The surface this antibody covers is made of several loops, a neighbouring helix and parts of a few strands, with oily side chains lying among charged ones. It belongs to a nuclear transport factor 2 family protein from Actinomycetes, possibly one domain of a longer chain. All structures and outcomes here are unverified predictions from a model, not measurements.

Target: MTTEALQSTAQDVEQIRRLTHDYAWAIDNFLLDDLVALFTEDAIFDMRGFGAPAESAGREAVRAAFSAMIDSLGGCVHLTMNHLVDVDGDTATGRVYCHAFVLNPDGSRAENLALYEDAYARTVDGWKFSSRVIKPLLAGAPASDT

Starting antibody Fv: VH: EVQLVESGGGLVQPGKSLKLSCEASGFSYGSGYSHWVRQAPGRGLESVAYINADGSDKKYADAVKGRFTVSRDNAKNLLFLQMNILKSEDTAMYYCARSIFGVLYWGQGTMVTVSS VL: DIQMTQSPSSLPASLGDRVTINCQASQDIENLLNWYQQKPGKAPKLLIYYAKFLVDGVPSRFSGSGSGRDSSFTISSLESEDIGSYYCQQNKDKFYTFGPGTKLEIK

Predicted structure:
């Protein structure tokens, strides 16, 4: 592997990590168009671990899922961390922990821990999500009085 | 997976009261709204009431305003419907429902029969 | 409240037929419309959400379309297990409202 190839891979990893930050920023600021633009036209977004009725396949389905999620929230903060990225040419995979803080429209608050299982693809517009599967972590604890 | 179990239905005389309960369990994200939906025998589905997580946002169908009260106990994951001054037209299967990502998840229902 | 209408109210059909059910809202609900199937004695079962997207496990013969005030639901080739009642439901407003239903029967 040449020095130039190592530098290109590092640049790809940096750009892919930026996707996770852009995702969190777009959701937390209710920027639906920006959020959808991070996904490829045929991307998969899957929140069935959190109760979604199906995986969302394609940008139209992804937009509908995010619109429904944003409309259900009074606010949120997604802290994404521990991002592991493996690049293979024009595709890549990743894993991300997310600690999400949610403010419901009624003012009540919740927290969730999740593992994001990602795939990425290089496009003419840069790296985008080709899939994101969101799996809950530490789920199943009884609800506490809060 | 969300599970919803209704209870408290039965046969009751007009003018009397009945209290329905719904126990929720399972994982949920971003939604605090719970709903009561009813269906009279051979008829369609009709929303009765909704309530948000802290009870500050409630709404009732016109047909039940002033007679029914929705409430919840978040520590026990319970939803209630207090039905006062029951009428024969209140005879229906009553479903508890919870909204997740803009879609309703339903219990199996509890039957209320108001017999004159 | 957002009022929902639905047509036809009763739909006798033969196996293999293409059937279509229409739903109208009293105001613009965008694509925030769901379709339910209900079997006798059972709770409603969600088939289609956001006007056109299938729930996991729902056969591809079911489809939906529509935006704004008008939506439709189609079964491309009717099968015997498709008998039941079908309801549209708007979820633009938190006080959900339903179409009056369509009873689908085999001729």
């Amino acid at each position: 592997m040449t020095t130039e190839a190592l530098q290109s891979t590092a640049q790809d990893v940096e750009q892919i990590r930026r996707l996770t930050h852009d995702y969190a920023w777009a959701i937390d600021n209710f920027l639906l168009d920006d959020l959808v633009a991070l996904f490829t036209e045929d991307a998969i977004f899957d929140m069935r671990g959190f109760g979604a009725p199906a995986e969302s396949a394609g940008r139209e389905a992804v937009r509908a899922a995010f619109s429904a999620m944003i409309d259900s929230l009074g606010g949120c903060v997604h802290l994404t961390m521990n991002h592991l990225v493996d690049v293979d040419g024009d595709t890549a995979t990743g894993r991300v922990y997310c600690h999400a803080f949610v403010l419901n429209p009624d003012g009540s608050r919740a927290e969730n821990l999740a593992l994001y299982e990602d795939a990425y693809a290089r496009t003419v517009d840069g790296w985008k999500f080709s899939s994101r599967v969101i799996k809950p972590l530490l789920a199943g604890a009884p609800a506490s009085d809060t | 997976e969300v599970q919803l179990v209704e209870s408290g239905g039965g046969l009751v005389q007009p003018g009397k009261s009945l209290k329905l309960s719904c126990e929720a369990s399972g994982f949920s994200y971003g939604s605090g709204y719970s709903h009561w939906v009813r269906q009279a025998p051979g008829r369609g589905l009709e929303s009765v009431a909704y309530i948000n997580a802290d009870g500050s946002d409630k709404k009732y169908a016109d047909a039940v305003k002033g007679r029914f009260t929705v409430s919840r106990d978040n520590a026990k994951n319970l939803l209630f419907l207090q039905m006062n001054i029951l009428k024969s037209e209140d005879t229906a299967m009553y479903y508890c429902a919870r909204s997740i990502f803009g879609v309703l998840y339903w219990g199996q229902g509890t039957m209320v029969t108001v017999s004159s | 409240d957002i009022q929902m209408t639905q047509s036809p109210s009763s739909l006798p059909a033969s196996l293999g037929d293409r059937v279509t059910i229409n739903c109208q809202a009293s105001q613009d609900i965008e694509n925030l419309l769901n379709w339910y199937q209900q079997k006798p004695g059972k709770a409603p079962k969600l088939l289609i959400y956001y006007a056109k997207f299938l729930v996991d496990g729902v056969p591809s013969r079911f489809s939906g379309s529509g935006s704004g005030r008008d939506s439709s639901f189609t079964i491309s080739s009717l099968e015997s297990e498709d008998i039941g009642s079908y309801y549209c439901q708007q979820n633009k407003d938190k006080f959900y409202t339903f179409g009056p239903g369509t009873k689908l029967e085999i001729k």

Binder residues are marked HC (heavy chain) or LC (light chain) and numbered sequentially along each chain. Unmarked residues belong to the target.

## Step 1: HC S28N/LC D56Y

HC Ser28, in CDR-H1, has no steady target contact. LC Asp56, in CDR-L2, forms a salt bridge with Arg48, shares a backbone hydrogen bond with Pro53 and rests against Ala54.

With these changes, the binder is predicted to bind far worse, and the start remains the running best. The model cannot place the variant reliably. Losing the salt bridge is a plausible cause, though the two changes cannot be separated.

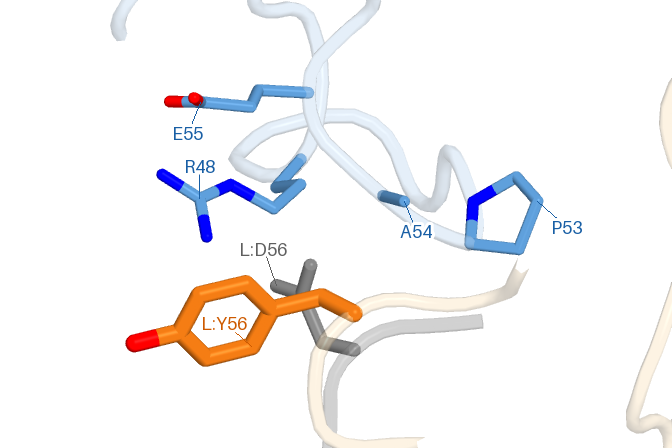
LC D56Y overlaid on the earlier pose near Arg48, Pro53, Ala54 and Glu55, with the old side chain gray, the new one orange and target residues blue. The close-ups each come from a single predicted structure, whose polar contacts are dashed; the text follows the consensus of the predictions, so the two can differ.

## Step 2: HC I100E/V103I

In CDR-H3, HC Ile100 lies against Gly51, while HC Val103 grazes Pro53.

The predicted outcome is a loss of affinity, and the pair is dropped. No dependable pose emerges. Glutamate may be a poor fit against a loop that offers it no countercharge here, but the bulkier HC Ile103 could also contribute.

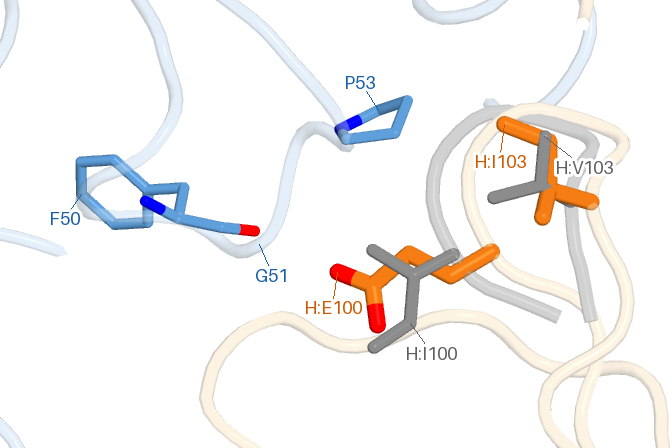
HC I100E/V103I beside Phe50, Gly51 and Pro53.

## Step 3: HC G30Q/D54N

HC Gly30 makes no lasting contact. HC Asp54, in CDR-H2, sits close to another negative charge, Asp106.

Following these changes, the complex shows about the same modelled binding, so the running best stands. HC Gln30 only brushes Asn104, while HC Asn54 nestles against Asp106 with hydrogen bonds involving backbone atoms. Removing the repulsion looks helpful, so either its effect is small or the glutamine offsets it.

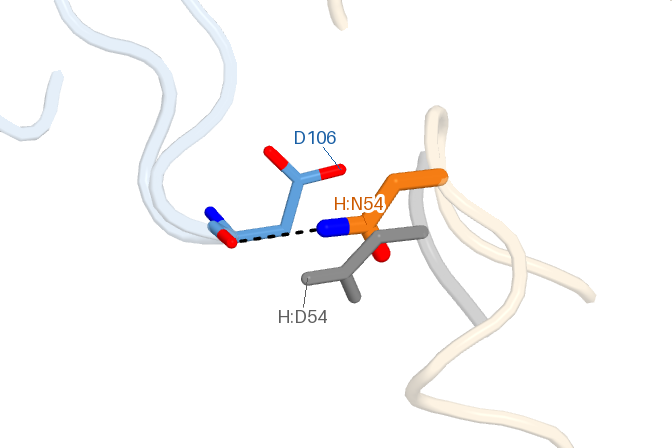
HC D54N next to Asp106.

## Step 4: HC D54N/LC V55A

HC Asp54 again starts beside Asp106, and LC Val55, in CDR-L2, leans on Pro53.

According to the prediction, the binder holds the target better, and this becomes the running best. HC Asn54 contacts Asp106 and hydrogen bonds to it through its backbone. LC Ala55 only skims Pro53 and Ala54, and HC Phe101 trades contact with Phe50 for Ala68. Charge relief may help, but given step 3, the smaller alanine may matter too.

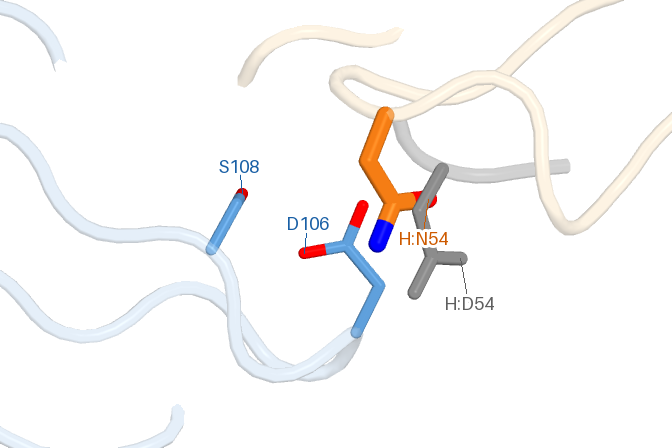
HC D54N with Asp106 and Ser108.

## Step 5: HC Y29K

In the running best, HC Tyr29 of CDR-H1 sits among Met47, Phe50, Met69, Leu73 and Val102, and hydrogen bonds to His78.

With lysine in place, the binder is expected to bind worse, and the change is discarded. HC Lys29 finds no steady partner and the pose shifts. HC Phe27 leaves Pro136 and Ala139, and LC Phe53 leaves Ala64. Lysine seems unsuited to this oily pocket, and the wider movement may add to the cost.

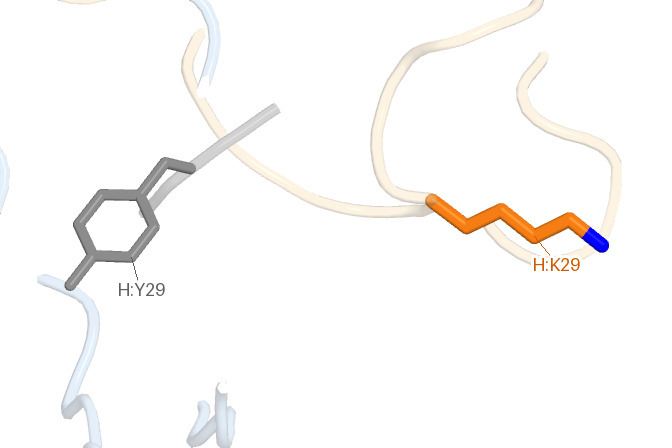
HC Y29K, with the old binder overlaid on the new pose and no target residue near enough to draw.

## Step 6: LC L54I

LC Leu54, in CDR-L2, makes only glancing contact with Ala54.

The model predicts essentially no change in affinity, so leucine stays. Isoleucine touches Ala54 just as lightly, probably making this a minor swap at the rim, although HC Phe101 loses contact with Ala68.

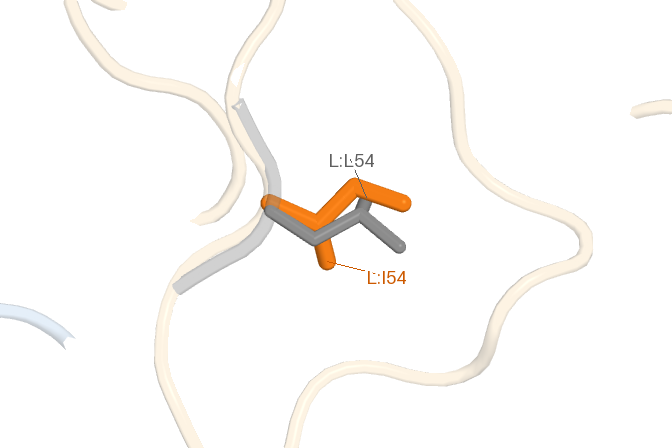
LC L54I, with no target residue close enough to show.

## Step 7: HC Y29K/LC K52R

HC Tyr29 occupies its oily pocket, and LC Lys52, in CDR-L2, lies against Glu60 in a salt bridge.

After these changes, computed binding is severely impaired, and neither is kept. The variant has no trustworthy pose. HC Y29K alone did less damage, which suggests that arginine adds to the loss in this combination despite preserving the charge.

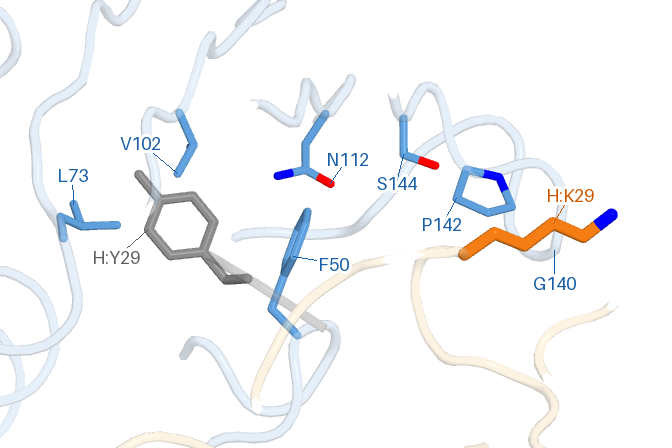
HC Y29K overlaid on the earlier pose, near Phe50, Leu73, Val102 and Asn112.

## Step 8: LC F53A/D56I

In CDR-L2, LC Phe53 covers Glu60, Ala61 and Ala64 on the helix. LC Asp56 holds Arg48, Pro53 and Ala54.

The prediction makes this binder much worse at holding the target, leaving the running best intact. Its placement is too uncertain to read contacts from. Removing both an aromatic ring and a salt bridge plausibly undermines the whole CDR, but their shares are unknown.

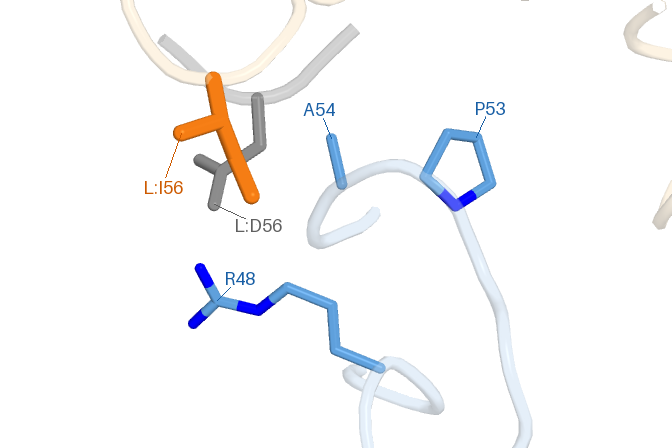
LC D56I beside Arg48, Pro53 and Ala54.

## Step 9: HC S31N/LC L32R

HC Ser31, in CDR-H1, just reaches Asn104. LC Leu32, in CDR-L1, has no consistent target contact.

With this pair in place, the binder is predicted to bind better, and both changes join the running best. HC Asn31 still only grazes Asn104, but LC Arg32 forms a salt bridge with Asp71. LC Tyr50 gains a hydrogen bond to the same aspartate, and HC Phe101 regains Phe50. Engaging this acidic helix residue is the likeliest explanation, though neither change is tried alone.

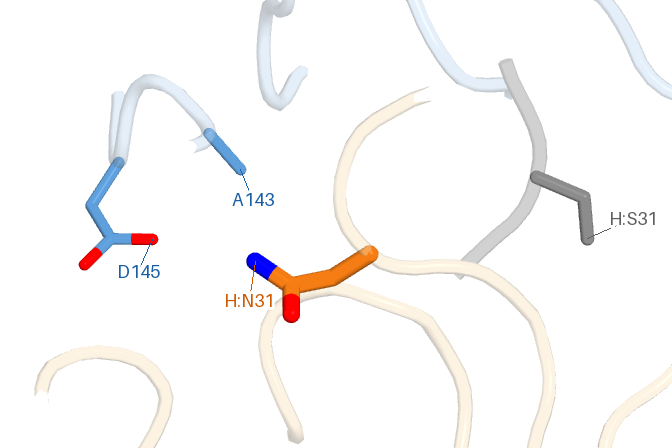
HC S31N near Ala143 and Asp145, with the old binder overlaid on the new pose.

## Step 10: HC S28T

HC Ser28 now lightly touches Gly49, Phe50, Asn112 and Pro136.

Predicted affinity stays about level, and serine is retained. Threonine brushes Phe50 and Asn112, while LC Asp56 settles against Arg48. The extra methyl group apparently finds little to grip.

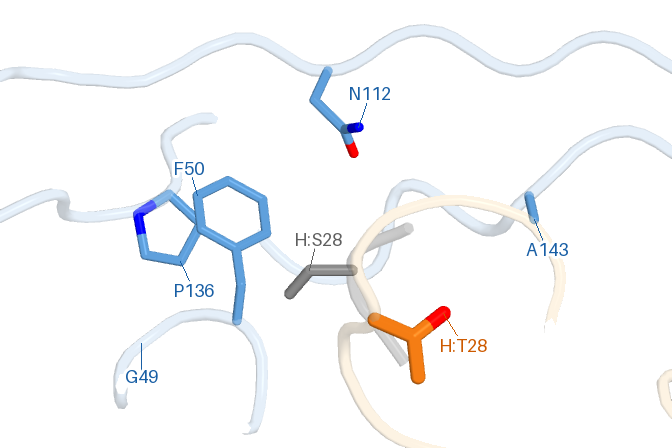
HC S28T among Gly49, Phe50, Asn112, Pro136 and Ala143.

## Step 11: HC N52S

HC Asn52, in CDR-H2, rests against Asp106.

Following this change, the complex shows improved binding in the model, giving a new running best. HC Ser52 keeps the contact and adds a hydrogen bond to Asp106, and HC Tyr29 gains a backbone hydrogen bond with Phe50. This single change earns the credit, probably because the short serine puts its hydroxyl where the aspartate can accept a bond.

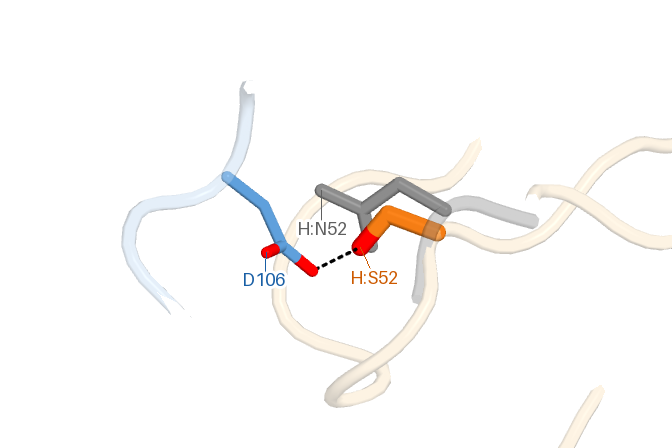
HC N52S beside Asp106.

## Step 12: HC Y29E

HC Tyr29 now contacts Met47, Phe50, Leu73, Val102 and Asn112, alongside that backbone bond.

According to the prediction, the binder is about as good at holding the target as before, and tyrosine stays. HC Glu29 has no stable contact, and HC Phe27 again leaves Pro136 and Ala139. The contacts do not explain why this is tolerated when lysine was not. The opposite charge, or the changes gained since, may matter.

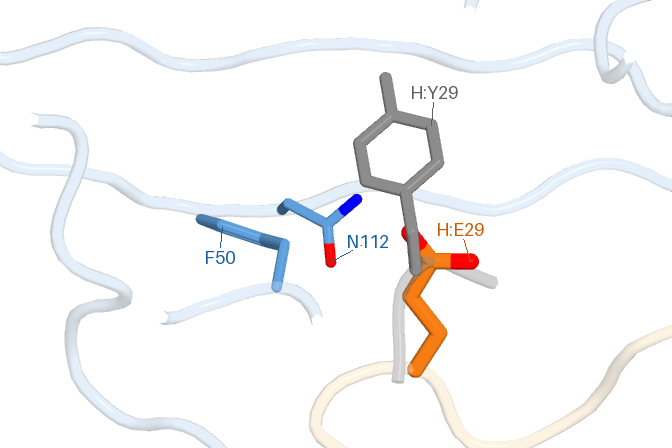
HC Y29E near Phe50 and Asn112, with the old binder overlaid on the new pose.

## Step 13: HC G30S/S52E

HC Gly30 skims Ala110 and Asn112, while HC Ser52 hydrogen bonds to Asp106.

With these changes, the binder is expected to bind worse, and both are set aside. HC Ser30 grazes Ala110 and Glu111, and HC Glu52 replaces the hydrogen bond with a negative charge beside Asp106. HC Phe27 loses Pro136 and Ala139, and HC Tyr29 loses Met47. Repulsion is a likely cause, though replacing the flexible glycine may also hurt.

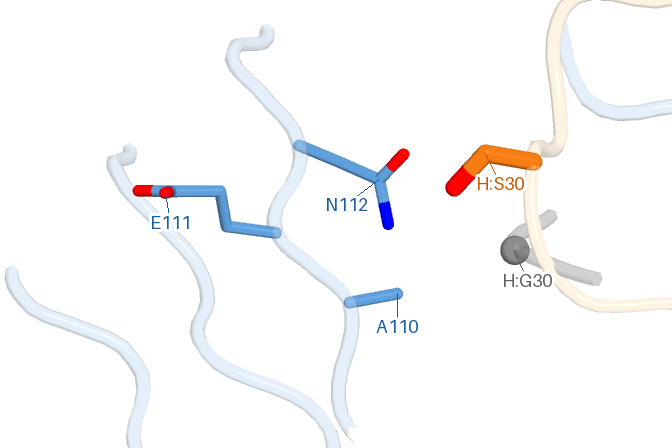
HC G30S with Ala110, Glu111 and Asn112.

## Step 14: HC N54D/LC Y50K

HC Asn54 contacts Asp106 and Ser108, with a backbone hydrogen bond to Asp106. LC Tyr50, in CDR-L2, lies on Ala68 and hydrogen bonds to Asp71.

The predicted result is a loss of affinity, so the running best holds. HC Asp54 keeps the backbone bond but restores the like-charge encounter. LC Lys50 touches Ala68, hydrogen bonds to Ser67 and forms a salt bridge with Asp71. HC Tyr29 gains Met69 but loses Leu73 and its backbone bond to Phe50. The new salt bridge apparently cannot offset the repulsion, the missing ring, or both.

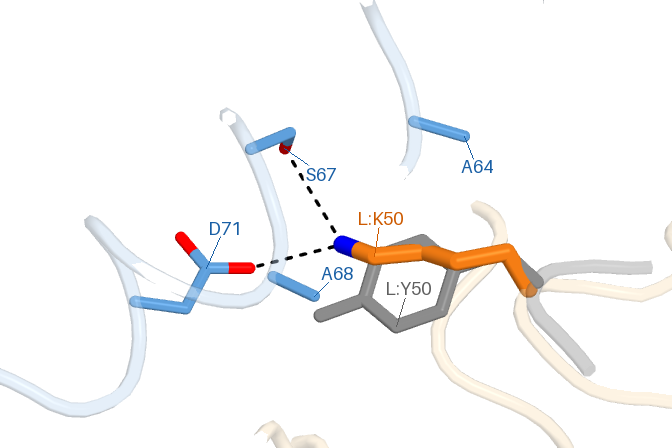
LC Y50K beside Ala64, Ser67, Ala68 and Asp71.

## What this target wants

The best design comes from step 11 and carries HC S31N/N52S/D54N and LC L32R/V55A. It is predicted to bind far better than the start, with a confidently modelled interface.

Final design: VH: EVQLVESGGGLVQPGKSLKLSCEASGFSYGNGYSHWVRQAPGRGLESVAYISANGSDKKYADAVKGRFTVSRDNAKNLLFLQMNILKSEDTAMYYCARSIFGVLYWGQGTMVTVSS VL: DIQMTQSPSSLPASLGDRVTINCQASQDIENRLNWYQQKPGKAPKLLIYYAKFLADGVPSRFSGSGSGRDSSFTISSLESEDIGSYYCQQNKDKFYTFGPGTKLEIK

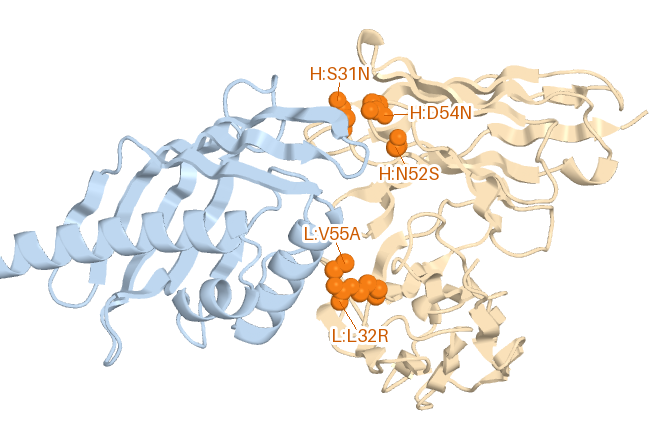
The final complex, with the target pale blue, the binder pale orange and side chains that differ from the start as orange spheres.

The predictions favor neutral polar residues facing Asp106, with serine at HC 52 and asparagine at HC 54. They also favor complementary charges on the light chain: LC Arg32 for Asp71, LC Lys52 for Glu60 and LC Asp56 for Arg48. Apart from the serine, this evidence comes from paired changes.

Nonpolar and aromatic side chains supply the packing. HC Ile100 covers Gly51, LC Tyr50 and LC Phe53 lie along the helix, and HC Phe101, never varied, spans Met47, Phe50 and Met69. HC Tyr29 fills the oily pocket, although the tolerated glutamate suggests it is not indispensable.

The modelled results argue against lysine at HC 29 and, less directly, against acids at HC 52, 54 or 100 and against replacing LC Asp56. Conservative swaps at the lightly touching HC 28 and LC 54 are predicted to offer little.